Shaping a nanobody against a bacterial Clan AA aspartic protease

The site on this bacterial Clan AA aspartic protease posed a problem of mixed chemistry. Its strands presented leucines and a methionine, while the neighbouring loops carried aspartate and glutamate. A binder had to cover greasy surface while making up for any water it stripped from charged groups.

The target sequence was: MGLTYAEIELANAGEIYLAQRGYMIPENIKRKTVKALVDSAYMLAINEQIKDELNLLKVDEQLAELADGSKIKLEIVGPVEVRFENRRANVDAMVLPGDSEVLLGAVPLEELDVVILPSEQRLVVNPASPDIAKKSLK

The starting nanobody, which served as the first working design, was: QVQLVESGGGLVQVGGSLRLSCVVSGSVGSIRITGWYRQAPGKRREMVADILRFGILFYAGSVKGRFTISRDNAKKTSYLQMNNVKPEDTGVYYCRLKSESLYWGQGTQVTVSS

This is the structural model for those sequences.
């Protein structure tokens, strides 16, 4: 079974907000379309290049354990607007070192209300609710 | 060809411990993610723990603090140490490897009994 990738568009949700309030020209909002590895890991993960290109700001940090028993600090940046087809979600992202590929994890997948079709190696909008995202209210 | 073989599953008492192993055989390219997933009856397969490139560890919230993922690169083996197990940990545990393709093991049953 091969890997599932999805094309997603990432943007700085803070800049979108500023543009909506008239503090920023909408054409200046940084956006980037990336090929994300779909993974049910915890959250959206990006790399340092994308953080810089989208002008994303640190909002938190997280200690991550390494396999050799040591620890590193990873930045949490955001908010990031993630778009996939007719779905949109605002999430924070963990910044992975180096040229790490973008991971589209469980949190953004749930927020977008999308379904992984592993046998087809595809991410699709939830076919039970194609026009509007259906989310749990718990 | 690449094969992933799990071992170490079985019956374990609530609060007990169990160690799962996954041996990779064959020639695989650059490993991007090594991990463990599980599937409980009637539920979707879910992530338990991953080792990313550069050795960064992720855990599902439900297992954080109780389970530990590790690997031995010389033996081409990953491990899932399960401590303080709960009934909701019952399920089939699969090792997973992402490189240029996605590889899964056949799964090993873990049953937590009271």
């Amino acid at each position: 079974m091969g890997l599932t990738y999805a094309e997603i568009e990432l943007a700085n949700a803070g800049e979108i907000y500023l543009a909506q309030r008239g503090y920023m020209i909408p054409e200046n909002i940084k956006r980037k379309t990336v090929k994300a590895l779909v993974d049910s890991a915890y959250m959206l993960a990006i790399n340092e290049q994308i953080k810089d290109e989208l002008n994303l700001l640190k909002v938190d940090e997280q200690l991550a354990e390494l396999a050799d028993g040591s620890k590193i600090k990873l930045e949490i940046v955001g908010p990031v607007e993630v778009r996939f087809e007719n779905r949109r979600a605002n999430v924070d992202a963990m910044v992975l070192p180096g040229d790490s590929e973008v991971l589209l994890g469980a949190v953004p997948l749930e927020e977008l209300d999308v379904v992984i079709l592993p046998s087809e190696q595809r991410l699709v909008v939830n076919p039970a609710s194609p026009d509007i995202a259906k989310k749990s209210l718990k | 060809q690449v094969q992933l073989v799990e071992s170490g599953g079985g019956l374990v008492q609530v609060g007990g411990s169990l160690r799962l192993s996954c041996v990779v055989s064959g020639s695989v390219g650059s490993i991007r993610i090594t991990g463990w997933y599980r599937q409980a009856p009637g539920k979707r397969r879910e992530m338990v723990a991953d080792i990313l490139r550069f050795g960064i560890l992720f855990y599902a919230g439900s297992v954080k603090g109780r389970f530990t993922i590790s690997r031995d690169n010389a033996k081409k083996t990953s491990y899932l140490q399960m401590n303080n197990v709960k009934p909701e940990d019952t399920g089939v545990y699969y090792c997973r490897l992402k490189s240029e393709s996605l590889y899964w093991g056949q799964g090993t049953q873990v049953t937590v009994s009271s």

Residues were numbered sequentially along each chain, not by an antibody convention. Nothing was measured in a laboratory; every structure and outcome came from a computer model.

The first mutant combined L57R in CDR2 with S101F and L102F in CDR3, and its predicted binding was far weaker. Binder L57 had lain against target E65, L66 and A67, binder L102 had rested on target L3, and binder S101 had only grazed the target. The model found no reliable placement for the mutant, and no single change could be blamed.

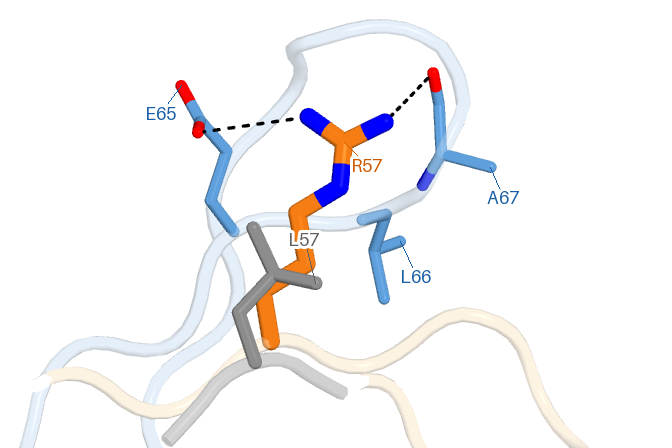
L57R is shown beside target E65, L66 and A67, with the old side chain gray, the new one orange and target residues blue. Each close-up shows one of several predicted models, with close polar atoms joined by dashes; the discussion ignores those that don't recur across predictions.

L52G, in CDR2, left the nanobody far less likely to bind, by the model. The leucine had nestled against target L96 and L103. Glycine has no side chain to offer these greasy partners, which probably explained the lack of a convincing complex.

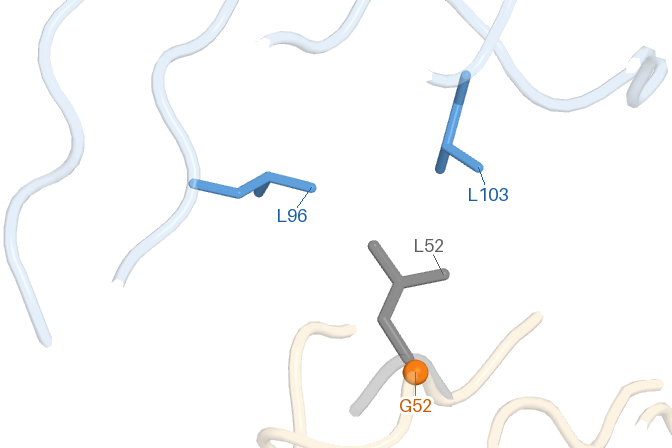
L52G is overlaid on the earlier pose, with target L96 and L103.

With D50A, also in CDR2, predicted binding was much weaker. The aspartate had sat near target D39, so removing it might have been expected to relieve repulsion between like charges. Yet the mutant could not be placed with confidence, a result the starting contacts did not explain.

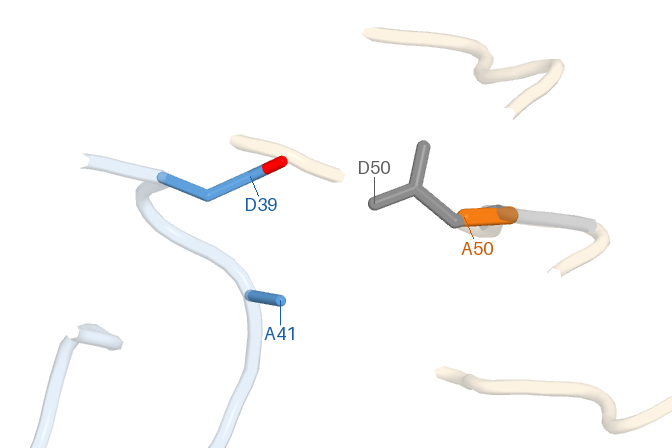
D50A is overlaid on the earlier pose, near target D39 and A41.

The CDR2 change G55I made binding far less likely in the model. The glycine had formed a backbone hydrogen bond with target A67, whereas the mutant had no dependable pose. A bulky, branched residue may have crowded the loop or strained its backbone.

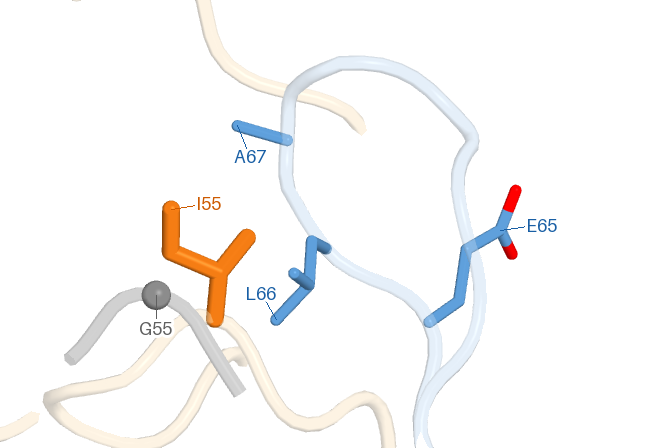
G55I is shown with target E65, L66 and A67.

At the next position, I56K weakened predicted binding sharply. The isoleucine had fitted among target L66, I72, L74 and P97. Lysine gave no trustworthy complex, plausibly because its charge would have had to shed water in nonpolar surroundings.

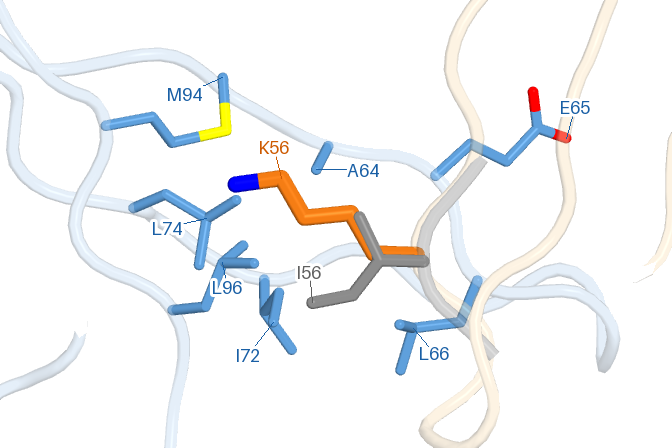
I56K is overlaid on the earlier pose, among target residues including L66, I72 and L74.

K98I, in CDR3, made the nanobody more likely to bind, by the model. The lysine had touched target L3, hydrogen-bonded to the backbone of target V38 and formed a salt bridge with target D39. Isoleucine gave up those polar bonds but lay against both L3 and L37 of the target. Covering these leucines was apparently worth more than the ion pair, whose partners must be partly dehydrated to meet. This mutant became the working design.

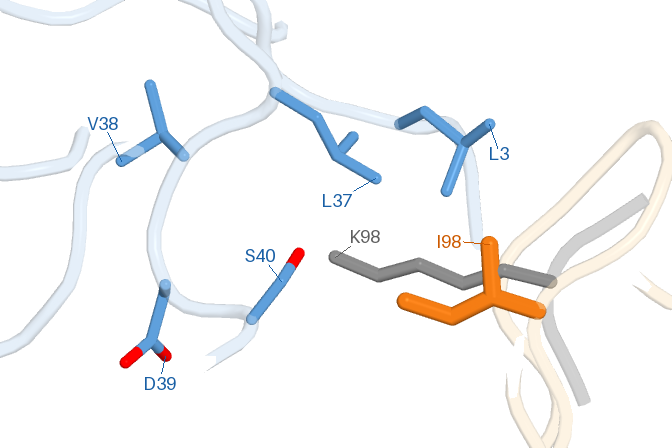
K98I is shown with target L3, L37, V38, D39 and S40.

Predicted binding fell steeply with S101P in CDR3. The serine had merely brushed target M1 and L3, so lost contacts hardly accounted for the uncertain placement of the mutant. Proline restricts the backbone and lacks an amide hydrogen, and it may have distorted the loop.

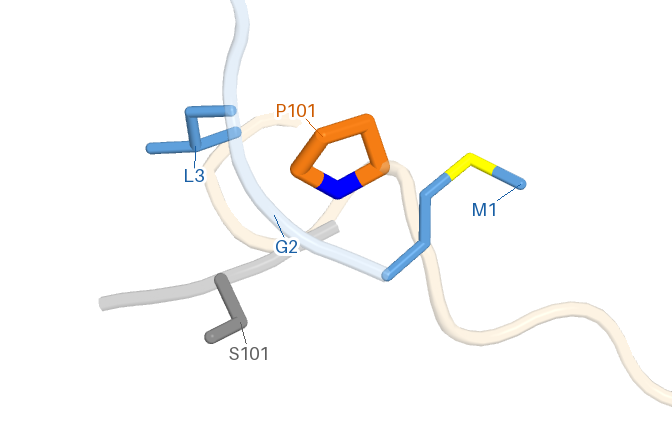
S101P is overlaid on the earlier pose, beside target M1, G2 and L3.

Pairing R32I in CDR1 with S101G gave stronger predicted binding. The arginine had made a hydrogen bond to target Y5 and a salt bridge with target E101; isoleucine simply leaned on that glutamate. The new glycine scarcely reached target L3. Elsewhere, binder M47 settled against target A41, and binder D50 gained packing and a hydrogen bond with target Y42. Binder I56 lost touch with target I72, and binder L102 lost its backbone bond to target M1. The interface seemed to have resettled favorably, although this mutant alone could not apportion the credit. Both changes were carried forward.

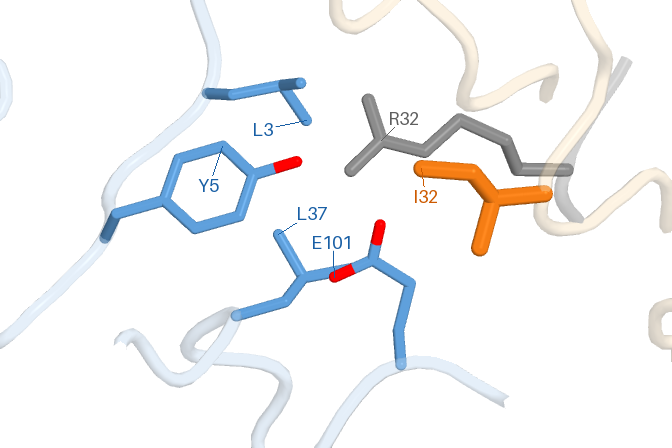
R32I is shown with target L3, Y5, L37 and E101.

A mutant carrying T34E in CDR1 with F54Y and G55A in CDR2 was more likely to bind, by the model. Binder F54 had rested on target P97. Tyrosine kept that contact, extended it to target G98 and hydrogen-bonded to both the backbone and side chain of target D99, while binder R53 lost its bonds to that aspartate. Binder A55 preserved the backbone bond to target A67, and binder position 34 had no steady contact before or after. A ring tipped with a hydroxyl plausibly suited a loop offering both proline and aspartate, but its contribution was not isolated. All three changes entered the working design.

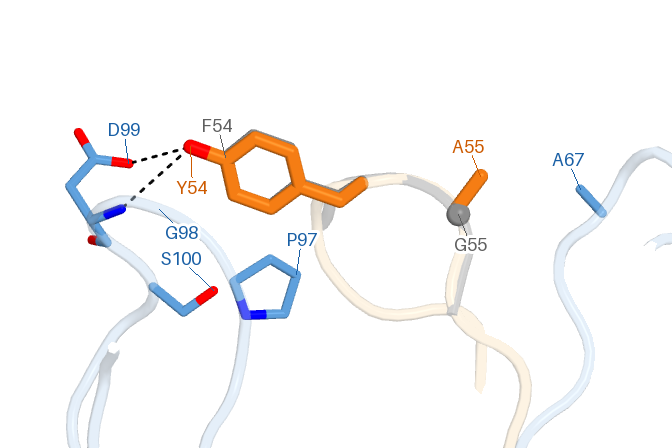
F54Y and G55A are shown with target A67 and the loop from P97 to S100.

Y54F together with F58S, both in CDR2, made predicted binding far weaker. The first change removed the hydroxyl available to target D99, and the second removed a ring that had lain against target Y42, L74, M94 and L96. No reliable complex emerged, and either loss could have contributed.

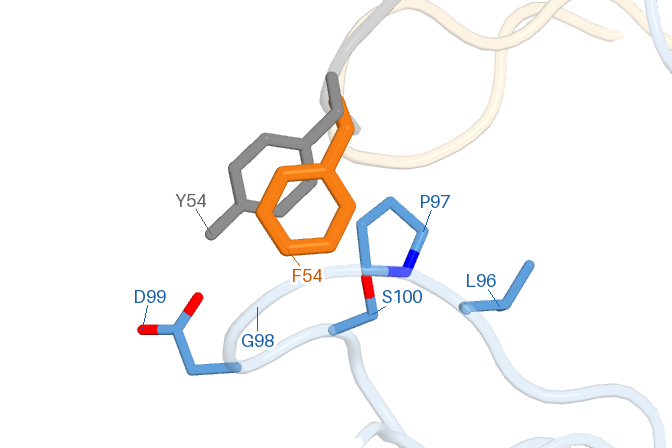
Y54F is overlaid on the earlier pose, beside target L96 to S100.

With Y54G and A55S, the model judged binding much less likely. Serine retained the backbone bond to target A67, but glycine lost the tyrosine's hold on target P97, G98 and D99 and only skimmed target A67. Binder L52 also parted from target Y42, and binder F58 from target L96. New contacts by binder I33 and L102 evidently did not compensate. The missing ring was a likely cause, though the serine could not be cleared.

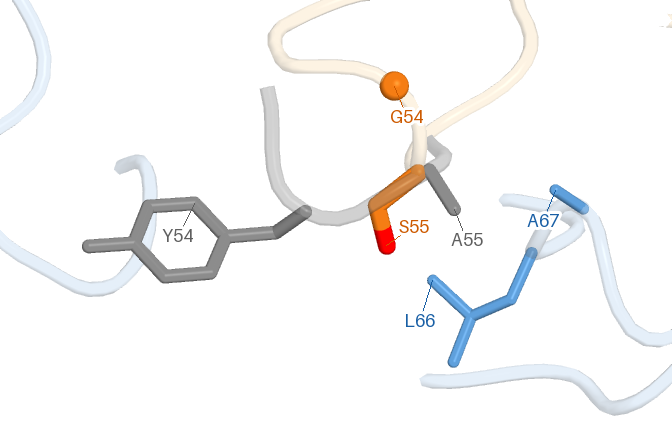
Y54G and A55S are shown near target L66 and A67, with the old binder laid onto the new pose.

The combination of I32N and Y54S gave much weaker predicted binding. Asparagine replaced packing against target E101 with a hydrogen bond, serine made only glancing contact with target L66 and P97, and binder R53 regained its salt bridge with target D99. A hydroxyl on so short a side chain probably could not stand in for tyrosine, but the two changes were not separated.

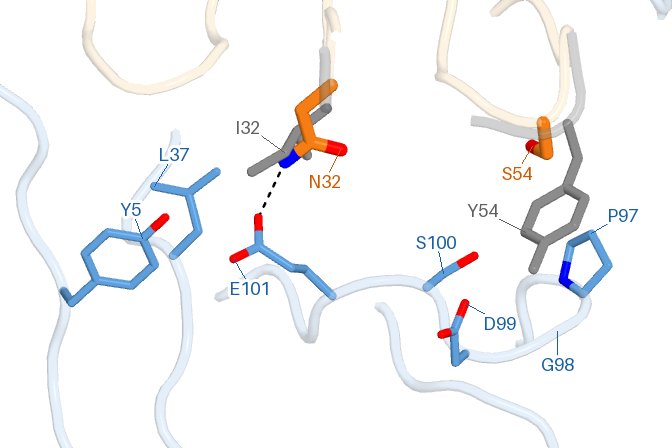
Y54S and I32N are shown with target Y5, L37 and P97 to E101.

S99G, in CDR3, left binding far less likely, by the model. The serine had lightly touched target L3 and Y5, and glycine grazed only the leucine. Binder F58 lost contact with target L96, as did binder L102 with target G2. The effect may have been indirect, arising from a more flexible loop.

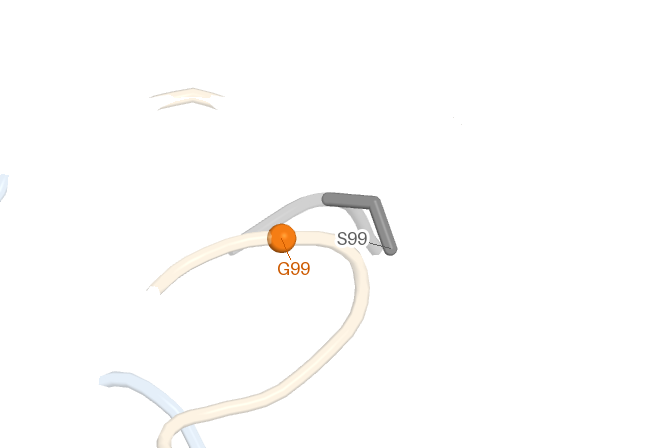
S99G is shown with no target residue close enough to be drawn.

When F58S was made alone, predicted binding was far weaker. Small, polar serine presumably could not cover the patch formed by target Y42, L74, M94 and L96, and the model reached no secure pose. This change was therefore damaging even with binder Y54 intact.

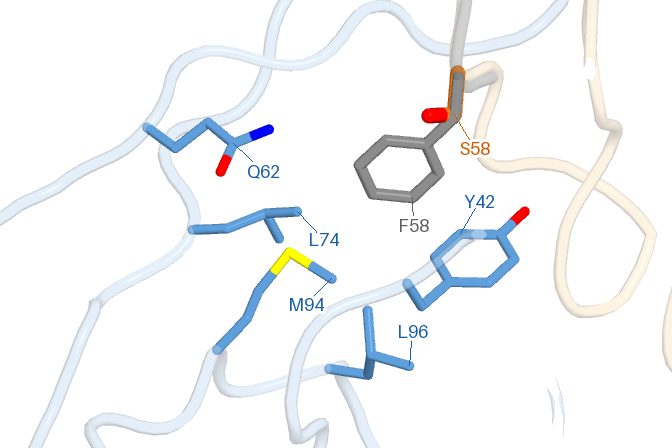
F58S is overlaid on the earlier pose, with target Y42, Q62, L74, M94 and L96.

The reversion I32R made the nanobody much less likely to bind, by the model. Arginine recovered its hydrogen bond to target Y5 and its salt bridge with target E101, and binder R53 again paired with target D99. However, binder M47 left target A41, and binder D50 lost its hold on target Y42. This single change isolated the preference for isoleucine over arginine, and suggested that the longer, charged residue made its bonds at the expense of fit elsewhere.

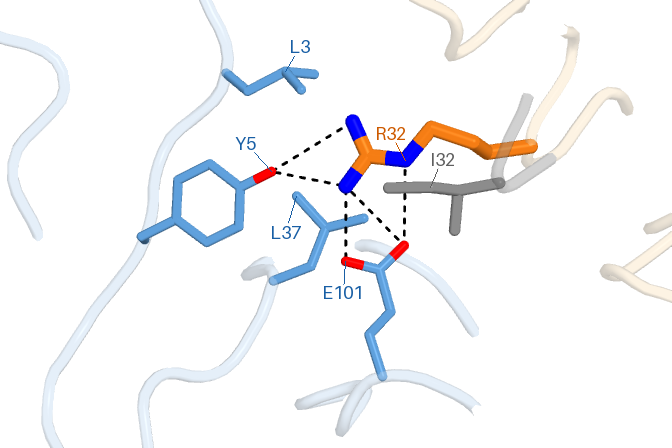
I32R is shown with target L3, Y5, L37 and E101.

The best design overall carried R32I, T34E, F54Y, G55A, K98I and S101G. Its predicted binding was far stronger than that of the starting nanobody, and its interface was modelled with confidence.

Its sequence was: QVQLVESGGGLVQVGGSLRLSCVVSGSVGSIIIEGWYRQAPGKRREMVADILRYAILFYAGSVKGRFTISRDNAKKTSYLQMNNVKPEDTGVYYCRLISEGLYWGQGTQVTVSS

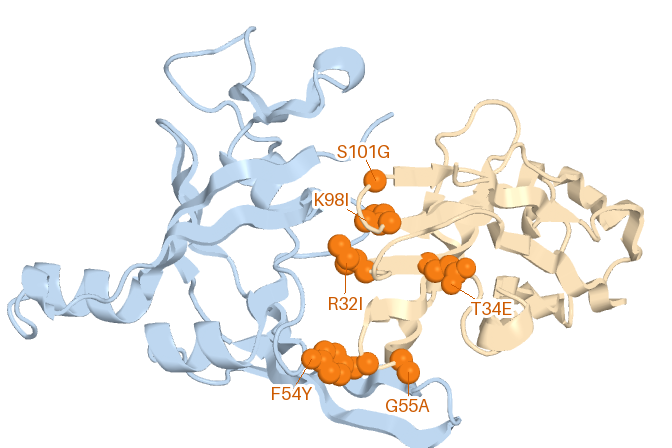
The whole final complex is shown with the target pale blue, the binder pale orange and side chains that differ from the start as orange spheres.

Against this target, the predictions favored an interface carried largely by nonpolar CDR2 side chains. Binder L52 and the ring of F58 covered the patch around target Y42 and L96, while binder I56 and L57 lay against target L66. The backbones of binder A55 and L57 bonded to target A67 and E65, respectively, with a small residue preferred at binder position 55. Binder Y54 offered the target's P97 to D99 loop both a ring and a hydroxyl.

Outside CDR2, the predictions favored isoleucine over the original positive residues at binder positions 32 and 98, despite the nearby acids. Some polar pairings remained, notably binder R96 with target D39 and binder D50 with target Y42. The binder changes to avoid were trimming D50, L52 or F58, putting lysine at 56 or isoleucine at 55, and introducing glycine at 99 or proline at 101, where even lightly touching residues mattered.